Sixteen Mutants of a Minibinder Against a MazG-Type Protein

The starting design is an 80-residue minibinder that lays two helices and the loop between them across a helical face of its target. The target is the NTP pyrophosphohydrolase MazG putative catalytic core domain-containing protein from a Gammaproteobacteria bacterium. Structures and binding outcomes alike are computed, read from how a structure prediction model rates each interface, and nothing here is measured. Whether any of these designs really binds is unknown.

Target sequence: MTFAKEWKTVQAKIHKNAVDRGFWDNERNEGELIALIHSELSEGLEALRKDLDDDKVPEFKGIEAELADAVIRIMDYAEGYNYRVVEAIEAKMAMNKTRERMHGKKF
Starting design: GPSGGYDLDDPEDQAKVAATLLNNFDTTFRAMERRGEKMQPESVKKVRKVTDFLVENYLDLDDPEIRRSYDRINAFLDAQ

In silico complex, binder last:
Amino acid sequence: MTFAKEWKTVQAKIHKNAVDRGFWDNERNEGELIALIHSELSEGLEALRKDLDDDKVPEFKGIEAELADAVIRIMDYAEGYNYRVVEAIEAKMAMNKTRERMHGKKF
Amino acid sequence: GPSGGYDLDDPEDQAKVAATLLNNFDTTFRAMERRGEKMQPESVKKVRKVTDFLVENYLDLDDPEIRRSYDRINAFLDAQ
Repeated sequence: MTFAKEWKTVQAKIHKNAVDRGFWDNERNEGELIALIHSELSEGLEALRKDLDDDKVPEFKGIEAELADAVIRIMDYAEGYNYRVVEAIEAKMAMNKTRERMHGKKF
Repeated sequence: GPSGGYDLDDPEDQAKVAATLLNNFDTTFRAMERRGEKMQPESVKKVRKVTDFLVENYLDLDDPEIRRSYDRINAFLDAQ
């Protein structure tokens, strides 16, 4: 219970910051939000190729910063549309724990 | 060469990942077109930068599937 509660607290703070910055002033659409999450993952691939530190948070590797950006976008999206992401994470973790290690074949 | 597995150590695997990412943009944008959804200018700018470096660094425009996807992506972005 404490993990989901703490996750939702962070999620709400992230969303509040996005709202305060005007990102939700106009109607959002889910296609755009999905595309922006993909963009962070694509920047993560490029960060691995370049082996760069992040320009704005130099104590982290570029890949660490881009993964964080992706998670931040997911949390903002989930809060804005009232999606139960952390509950789904916990349910999927429980389901995956009961499977074989390799799930038959490598994917 | 690059130090420490920066490029996943296998360029063929990097190209597979890049092709998957490009296809995800293409698929998302086709769904947005069907729904009449638009992108804000800053979103267009960010996505164009990303789709360009995927093609430039990992993919081959001589592959007809890649060329078709890239052309559709750019047509969508140009129309926003």

How does the starting design sit? In the binder's first helix, Val17 and Leu21 rest on the target's Leu45, Phe25 on its His38 and Ser39, Phe29 on its Ala35, and Met32 on its Gly31 and Glu32. In the loop, the backbones of Lys38 and Gln40 hydrogen-bond to the target's Asn29 and Glu32. In the second helix, Lys46 forms salt bridges with the target's Glu40 and Glu43, with the target's Arg73 close by. Further along, Phe53 covers Ser42, Glu43 and Glu46 of the target, while Asn57 and Tyr58 both hydrogen-bond to its Glu46. Each mutant below is compared with the working design, the best found so far.

1. Problem: Take phenylalanine in place of Val17 and asparagine in place of Met32, both in helix 1, with valine in place of Lys46 in helix 2. What becomes of binding?
Solution: This mutant is predicted to bind worse, and the working design stays as it was. The model does not settle it into a trustworthy position, so its new contacts cannot be read. What is at stake is clearer: Val17 touches the target's Leu45, Met32 its Gly31 and Glu32, and Lys46 pairs with its Glu40 and Glu43. Valine carries no charge to offer those two acids, a likely part of the loss, though the three mutations are not separated.

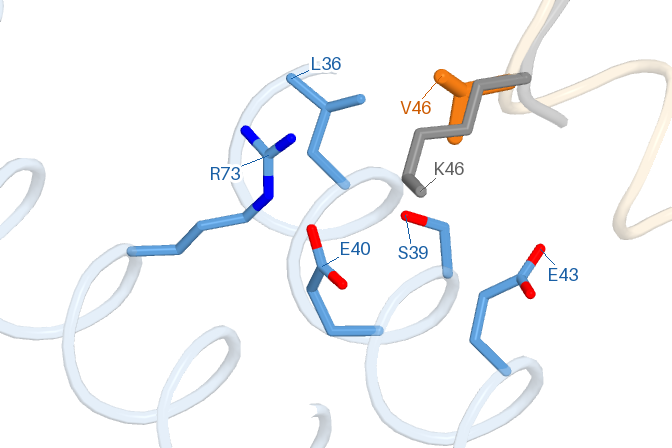
Valine in place of Lys46, with the target's Leu36, Ser39, Glu40, Glu43 and Arg73; the old side chain is gray, the new one orange and the target's residues blue. These views use one predicted model apiece and draw its polar contacts as dashes; some don't hold up in repeat predictions, and the text doesn't count them.

2. Problem: Now a single mutation in the middle of helix 2, methionine in place of Phe53. Does the interface need the ring?
Solution: The mutant far outperforms the working design in silico, and Met53 is carried forward. Phe53 touches the target's Ser42, Glu43 and Glu46; Met53 keeps only Glu46. Fewer contacts, yet a large predicted gain: the contacts do not explain this one. Since the mutation stands alone, the credit at least is clear.

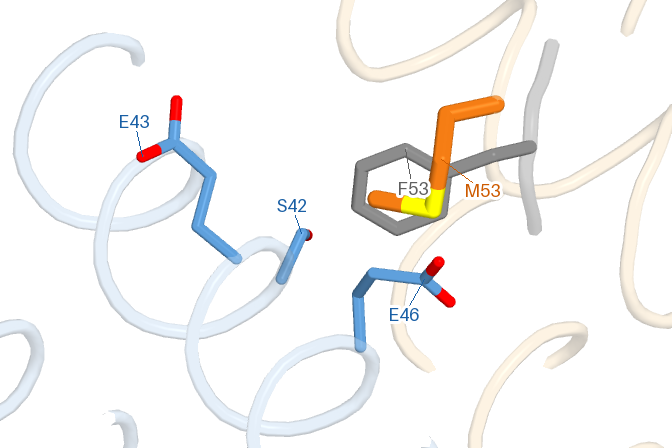
Methionine in place of Phe53, with the target's Ser42, Glu43 and Glu46.

3. Problem: Three mutations in helix 2: isoleucine in place of Glu42, glutamate in place of Leu54, and proline in place of Asn57. How does the working design take them?
Solution: Together they are predicted to be damaging, and none is kept. Position 42 has no steady target contact before or after. Leu54 rests on the target's Ser42; Glu54 instead reaches the backbone of the target's Glu43 and lies against Glu43 and Glu46. Pro57 loses the hydrogen bond that Asn57 makes to Glu46, and in helix 1 Leu21 loses its hold on Ser42 and Leu45. A plausible reason is that Glu54 brings negative charge to a patch already rich in it, but the trial does not isolate that mutation.

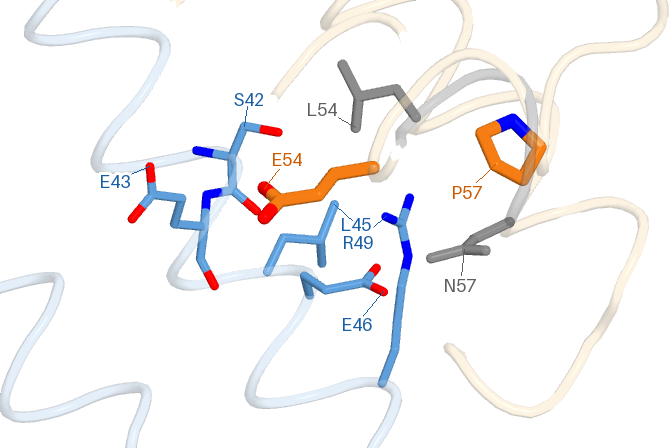
Glutamate in place of Leu54 and proline in place of Asn57, with the target's Ser42, Glu43, Leu45, Glu46 and Arg49.

4. Problem: Helix 2 again, with arginine in place of Lys46, histidine in place of Met53, and histidine in place of Asn57. One positive charge is swapped for another; what do the two histidines do?
Solution: The mutant is predicted to bind far worse, so the working design is unchanged. No dependable pose emerges, and the new contacts stay unknown. In the working design, Lys46 pairs with the target's Glu40 and Glu43, while Met53 and Asn57 both meet its Glu46. Arg46 keeps the positive charge, so charge at that position is an unlikely culprit; beyond that, the trial cannot say which mutation hurts.

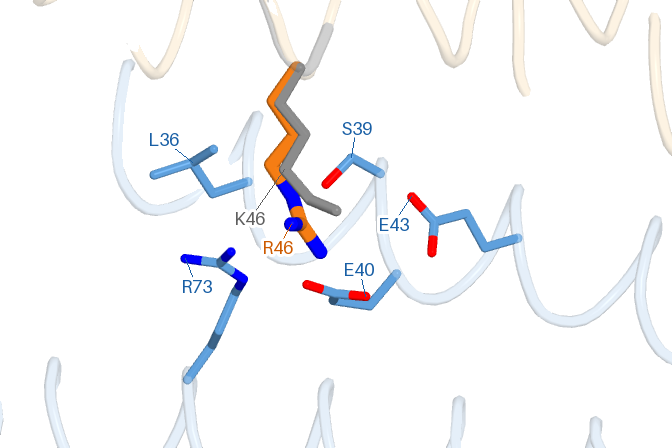
Arginine in place of Lys46, laid onto the earlier design's pose, with the target's Leu36, Ser39, Glu40, Glu43 and Arg73.

5. Problem: Consider tyrosine in place of Phe25, in helix 1. It adds one hydroxyl to the same ring. Is that a small matter?
Solution: Not according to the model: this lone mutation is predicted to diminish binding by a large margin, and Phe25 stays. Phe25 lies against the target's His38 and Ser39. Tyr25 touches Ala35 and His38, and its side chain gains hydrogen bonds to the backbone of Ala35 and Ser39. Elsewhere, Met32 loses touch with the target's Glu32, and the backbone of Lys38 lets go of Asn29. Perhaps the larger, more polar side chain disturbs its surroundings by more than its new bonds repay.

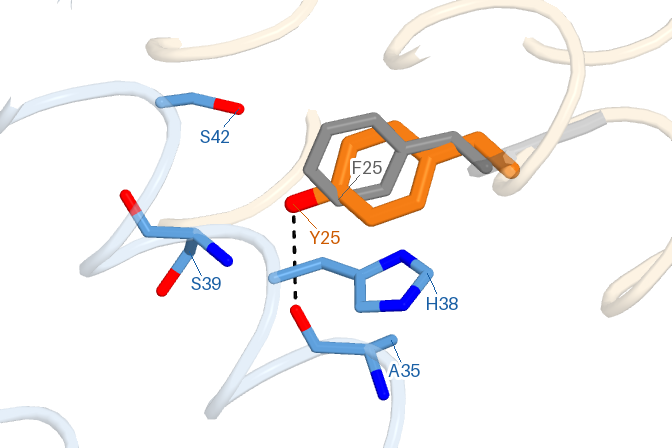
Tyrosine in place of Phe25, with the target's Ala35, His38, Ser39 and Ser42.

6. Problem: In the loop between the helices, put arginine in place of Gln40. Is a long, charged side chain welcome there?
Solution: It is predicted to be tolerated, ranking about level with the working design, which keeps Gln40. The backbone hydrogen bond to the target's Glu32 survives the change. The Arg40 side chain adds a hydrogen bond to the backbone of the target's Phe23, but also lies against its Arg28. The new bond and the crowding of two positive charges may roughly cancel.

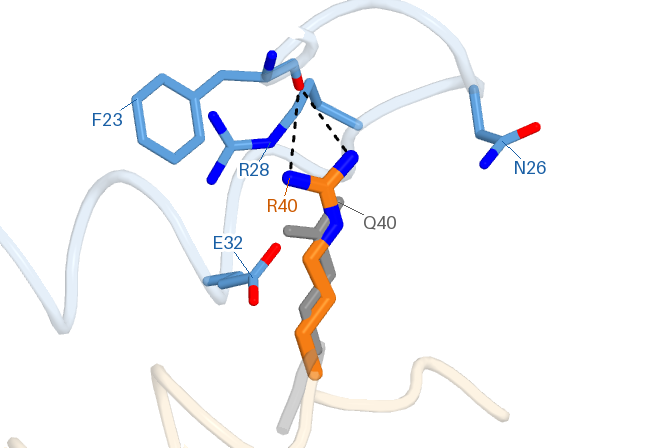
Arginine in place of Gln40, with the target's Phe23, Asn26, Arg28 and Glu32.

7. Problem: Tyrosine in place of Asp9 in the leading loop, tryptophan in place of Val17 in helix 1, and glutamate in place of Lys46 in helix 2. Which of these would worry you most?
Solution: The trio underperforms badly in silico and is dropped. Once more the model offers no pose to rely on. Asp9 only grazes the target's Leu52, and Val17 sits on its Leu45. Lys46 is the residue that pairs with Glu40 and Glu43, so Glu46 would turn attraction into repulsion. That is the readiest inference, although the two bulky aromatic residues may share the blame.

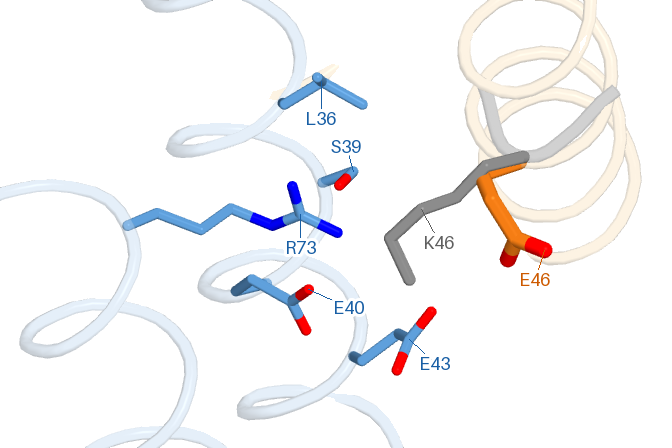
Glutamate in place of Lys46, laid onto the earlier design's pose, with the target's Leu36, Ser39, Glu40, Glu43 and Arg73.

8. Problem: Isoleucine in place of Thr28 in helix 1, arginine in place of Lys46 and histidine in place of Asn57 in helix 2, and alanine in place of Ser69 in helix 3. Two of these were in the mutant of trial 4. What happens in new company?
Solution: The combination is predicted to boost binding, and all four mutations are carried forward. Thr28 touches only the target's Ile34, whereas Ile28 also reaches Gly31, Ala35 and His38. Arg46 keeps the salt bridge to Glu40, drops the one to Glu43 and gains a hydrogen bond to Ser39. His57 holds Glu46 and adds a hydrogen bond to Arg49. Position 69 has no steady contact either way. The larger greasy surface of Ile28 may help, but no single mutation earns the credit. The result also shifts suspicion for trial 4 towards His53, without proving it.

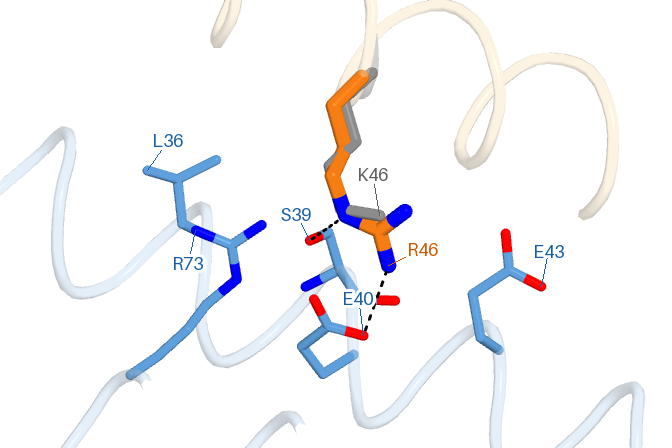
Arginine in place of Lys46, with the target's Leu36, Ser39, Glu40, Glu43 and Arg73.

9. Problem: Histidine in place of Gln14 and leucine in place of Met32 in helix 1, then leucine in place of both Arg46 and Val50 in helix 2. Does more grease mean more grip?
Solution: Here it does not: the mutant is predicted to bind far worse, and the working design stands. It finds no reliable pose. Gln14 has little to lose, only grazing the target's Leu45 and Arg49. Met32 touches Asn29, Gly31 and Glu32, and Val50 touches Ser39, Ser42 and Glu43. Arg46 pairs with Glu40, which Leu46 cannot do; that missing charge probably counts, though four mutations are tangled together.

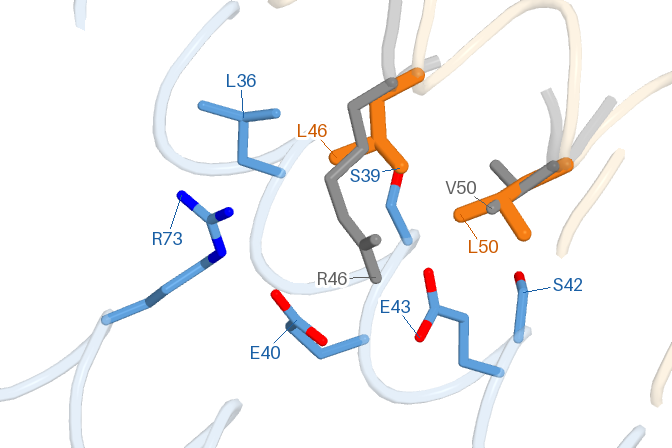
Leucine in place of Arg46 and of Val50, with the target's Leu36, Ser39, Glu40, Ser42, Glu43 and Arg73.

10. Problem: Threonine in place of Ile28 and lysine in place of Arg46 undo two earlier mutations. Arginine in place of Gln40 in the loop and aspartate in place of Ser43 in helix 2 join them. Where does that leave the design?
Solution: Behind, in the model's view: the mutant is predicted to bind worse, and nothing is kept. Thr28 loses the target's His38. Lys46 still pairs with Glu40 but no longer touches Ser39. Arg40 again reaches the backbone of Phe23 while crowding Arg28. Asp43 gains a salt bridge with Arg28, yet gives up the hydrogen bond Ser43 makes to Glu32. Its negative charge beside that glutamate is one likely cost, not an isolated one.

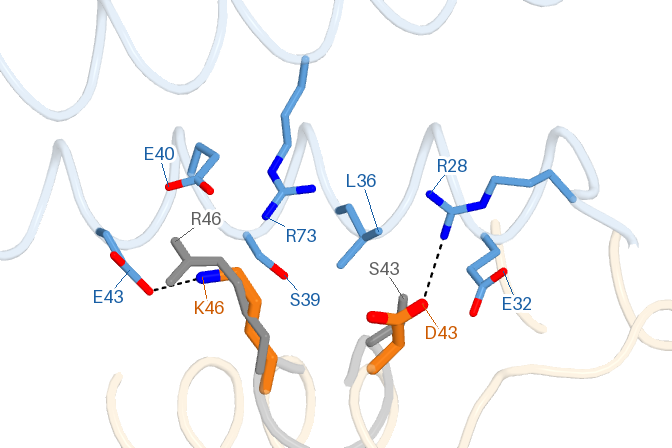
Lysine in place of Arg46 and aspartate in place of Ser43, with the target's Arg28, Glu32, Leu36, Ser39, Glu40, Glu43 and Arg73.

11. Problem: Arginine in place of Leu21 in helix 1, and in helix 2 glutamine in place of Glu42, phenylalanine in place of Arg46, and phenylalanine in place of Tyr58. Can broad aromatic contact replace charge and hydrogen bonds?
Solution: As a set, these mutations are predicted to be damaging, and the working design is retained. Phe46 touches Leu36, Ser39, Glu40, Glu43 and Arg73 of the target, but the salt bridge to Glu40 is gone. Gln42 gains contact with Phe23. Phe58 loses the hydrogen bond to Glu46 while still lying against it, Leu45 and Arg49. Leu21 rests on Ser42 and Leu45; Arg21 only grazes His38 and Ser42. A charged side chain is a poor stand-in for a greasy one beside Leu45, which may be part of the cost.

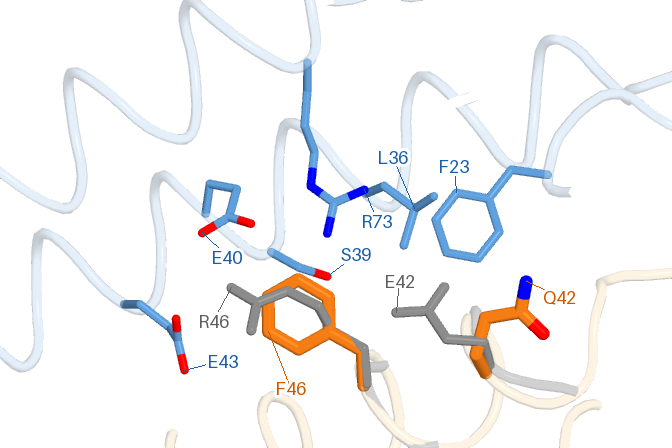
Phenylalanine in place of Arg46 and glutamine in place of Glu42, with the target's Phe23, Leu36, Ser39, Glu40, Glu43 and Arg73.

12. Problem: Lysine in place of Asp9 in the leading loop, glutamine in place of Phe25 in helix 1, and alanine in place of Val50 in helix 2. What do smaller or more polar side chains do here?
Solution: The mutant underperforms in silico, and all three mutations are set aside. Position 9 makes no steady contact before or after. Phe25 lies on the target's Ala35, His38 and Ser39; Gln25 has just a hydrogen bond to His38. Ala50 keeps Ser39 but loses Ser42 and Glu43, and Phe29 comes away from Ala35. The shrinking of greasy contact fits the result, with the share of each mutation unknown.

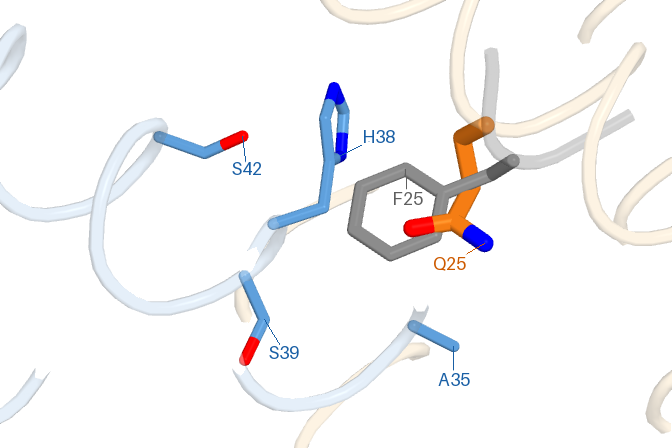
Glutamine in place of Phe25, with the target's Ala35, His38, Ser39 and Ser42.

13. Problem: Glutamine in place of Phe25 returns, now with alanine in place of Glu37 in the loop and phenylalanine in place of Tyr58 in helix 2. Same verdict?
Solution: No, the mutant holds about level with the working design, though that is no reason to replace it. Gln25 now only grazes Ala35 and His38. Ala37 keeps touching the target's Asn29 but loses a hydrogen bond to it. Phe58 swaps its hydrogen bond to Glu46 for plain contact, and still meets Leu45 and Arg49. Perhaps Phe58 offsets a cost at position 25; the trial cannot confirm it.

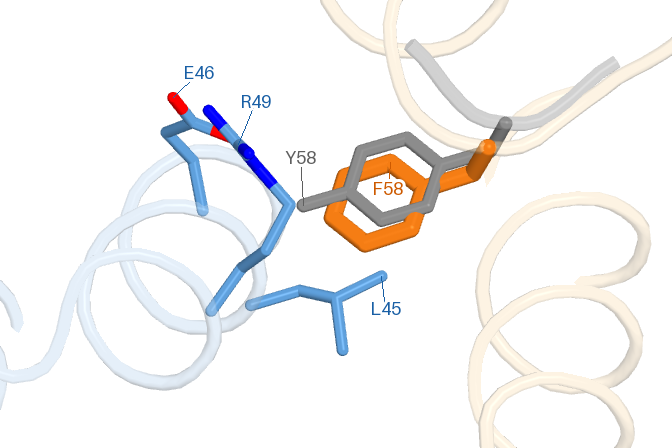
Phenylalanine in place of Tyr58, with the target's Leu45, Glu46 and Arg49.

14. Problem: Glycine in place of both Asn24 and Ala31 in helix 1, together with phenylalanine in place of Tyr58 in helix 2. Glycine usually loosens a helix. Does it matter here?
Solution: The trio is predicted to be advantageous, and all three mutations join the working design. Gly24 gives up the hydrogen bond Asn24 makes to the target's His38, but the backbone of Leu21 now bonds to that histidine, and the backbone of Lys38 regains Asn29. Position 31 touches nothing steadily. Phe58 again lies on Leu45, Glu46 and Arg49. Several helix 1 contacts thin out, so the contacts explain the gain only in part, and no one mutation can claim it.

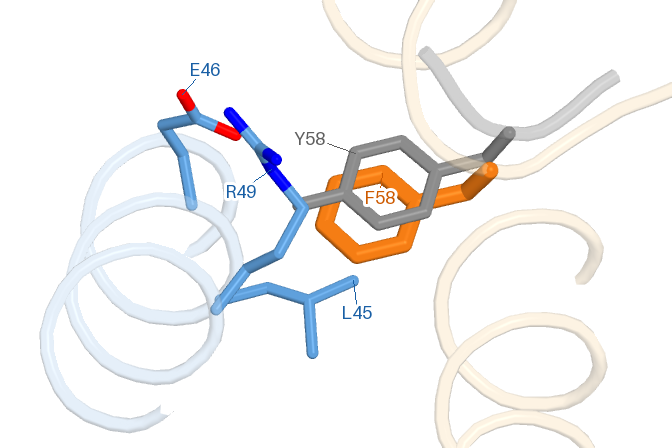
Phenylalanine in place of Tyr58, with the target's Leu45, Glu46 and Arg49.

15. Problem: Leucine in place of Phe25 and tyrosine in place of Phe29 in helix 1, with leucine in place of Lys49 in helix 2. Are these gentle swaps?
Solution: The model treats them as harsh: binding is predicted to be far worse, and the working design keeps its residues. Yet Leu25 still touches the target's His38, losing only Ser39, and Tyr29 still rests on Ala35. Lys49 merely grazes Glu43, and Leu49 makes no steady contact. Leu21 and Met53 even gain a little. Such modest changes do not account for so large a drop.

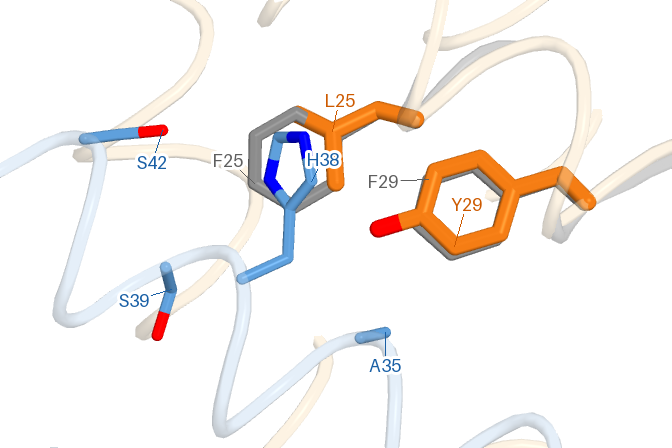
Leucine in place of Phe25 and tyrosine in place of Phe29, with the target's Ala35, His38, Ser39 and Ser42.

16. Problem: One mutation near the end of helix 1, histidine in place of Met32. Will it serve as well?
Solution: Far from it: this single mutation is predicted to diminish binding greatly, and Met32 remains. His32 touches the same two target residues as Met32, Gly31 and Glu32, so the contacts do not reveal the cause. Methionine's long, flexible, greasy shape may simply suit the spot better.

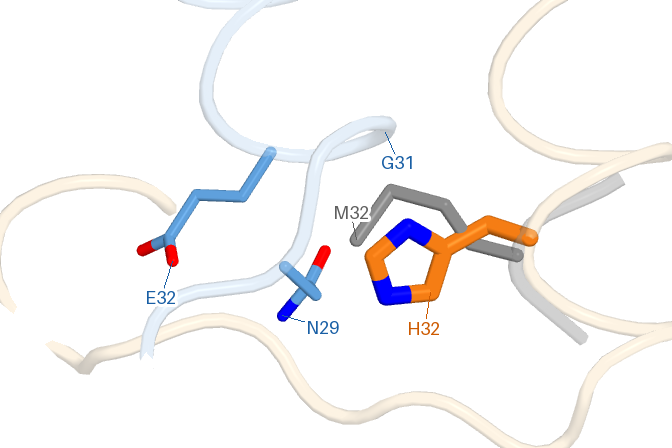
Histidine in place of Met32, with the target's Asn29, Gly31 and Glu32.

The overall best is therefore the mutant from trial 14, predicted to bind far better than the starting design. It carries Gly24, Ile28, Gly31, Arg46, Met53, His57, Phe58 and Ala69.

Final design: GPSGGYDLDDPEDQAKVAATLLNGFDTIFRGMERRGEKMQPESVKRVRKVTDMLVEHFLDLDDPEIRRAYDRINAFLDAQ

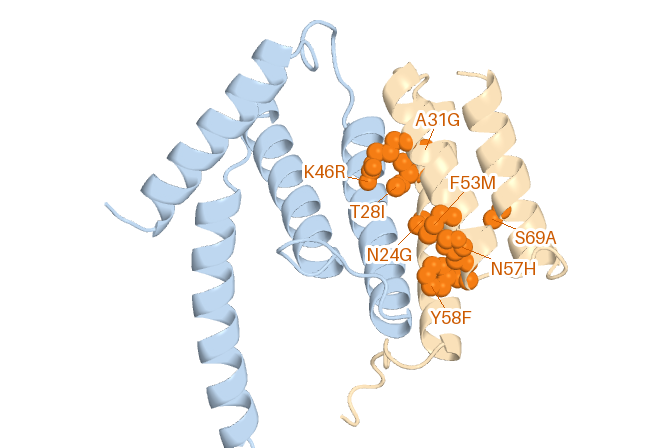
The whole final complex, with the target in pale blue, the binder in pale orange, and the side chains that differ from the start shown as orange spheres.

What, then, does this target want from a binder? Along helix 1, the predictions favor greasy side chains facing the target's Ala35, His38 and Leu45. Phenylalanine is the safest choice at position 25: tyrosine alone is costly, leucine fails in company, and glutamine gives mixed results. Position 32 favors methionine. Isoleucine at 28 looks promising, though it was never tested alone.

Along helix 2, position 46 calls for a positive charge facing Glu40. Lysine and arginine both serve in working designs, while every mutant with a neutral or negative residue there loses ground. Methionine at 53 has the clearest support, since it was tested alone. Histidine at 57 and phenylalanine at 58 belong to the best design, but each also appears in a mutant that fell behind, so their support is weaker. Leucine at 54 and valine at 50 are best left alone, as their replacements appear only in losing groups. In the loop, glutamine and arginine at 40 look equivalent.

What should be avoided? Above all, negative charge facing the target's glutamates, and greasy residues where position 46 needs its charge. Nor should contacts simply be counted: Met53 makes fewer than Phe53, yet the predictions favor it strongly.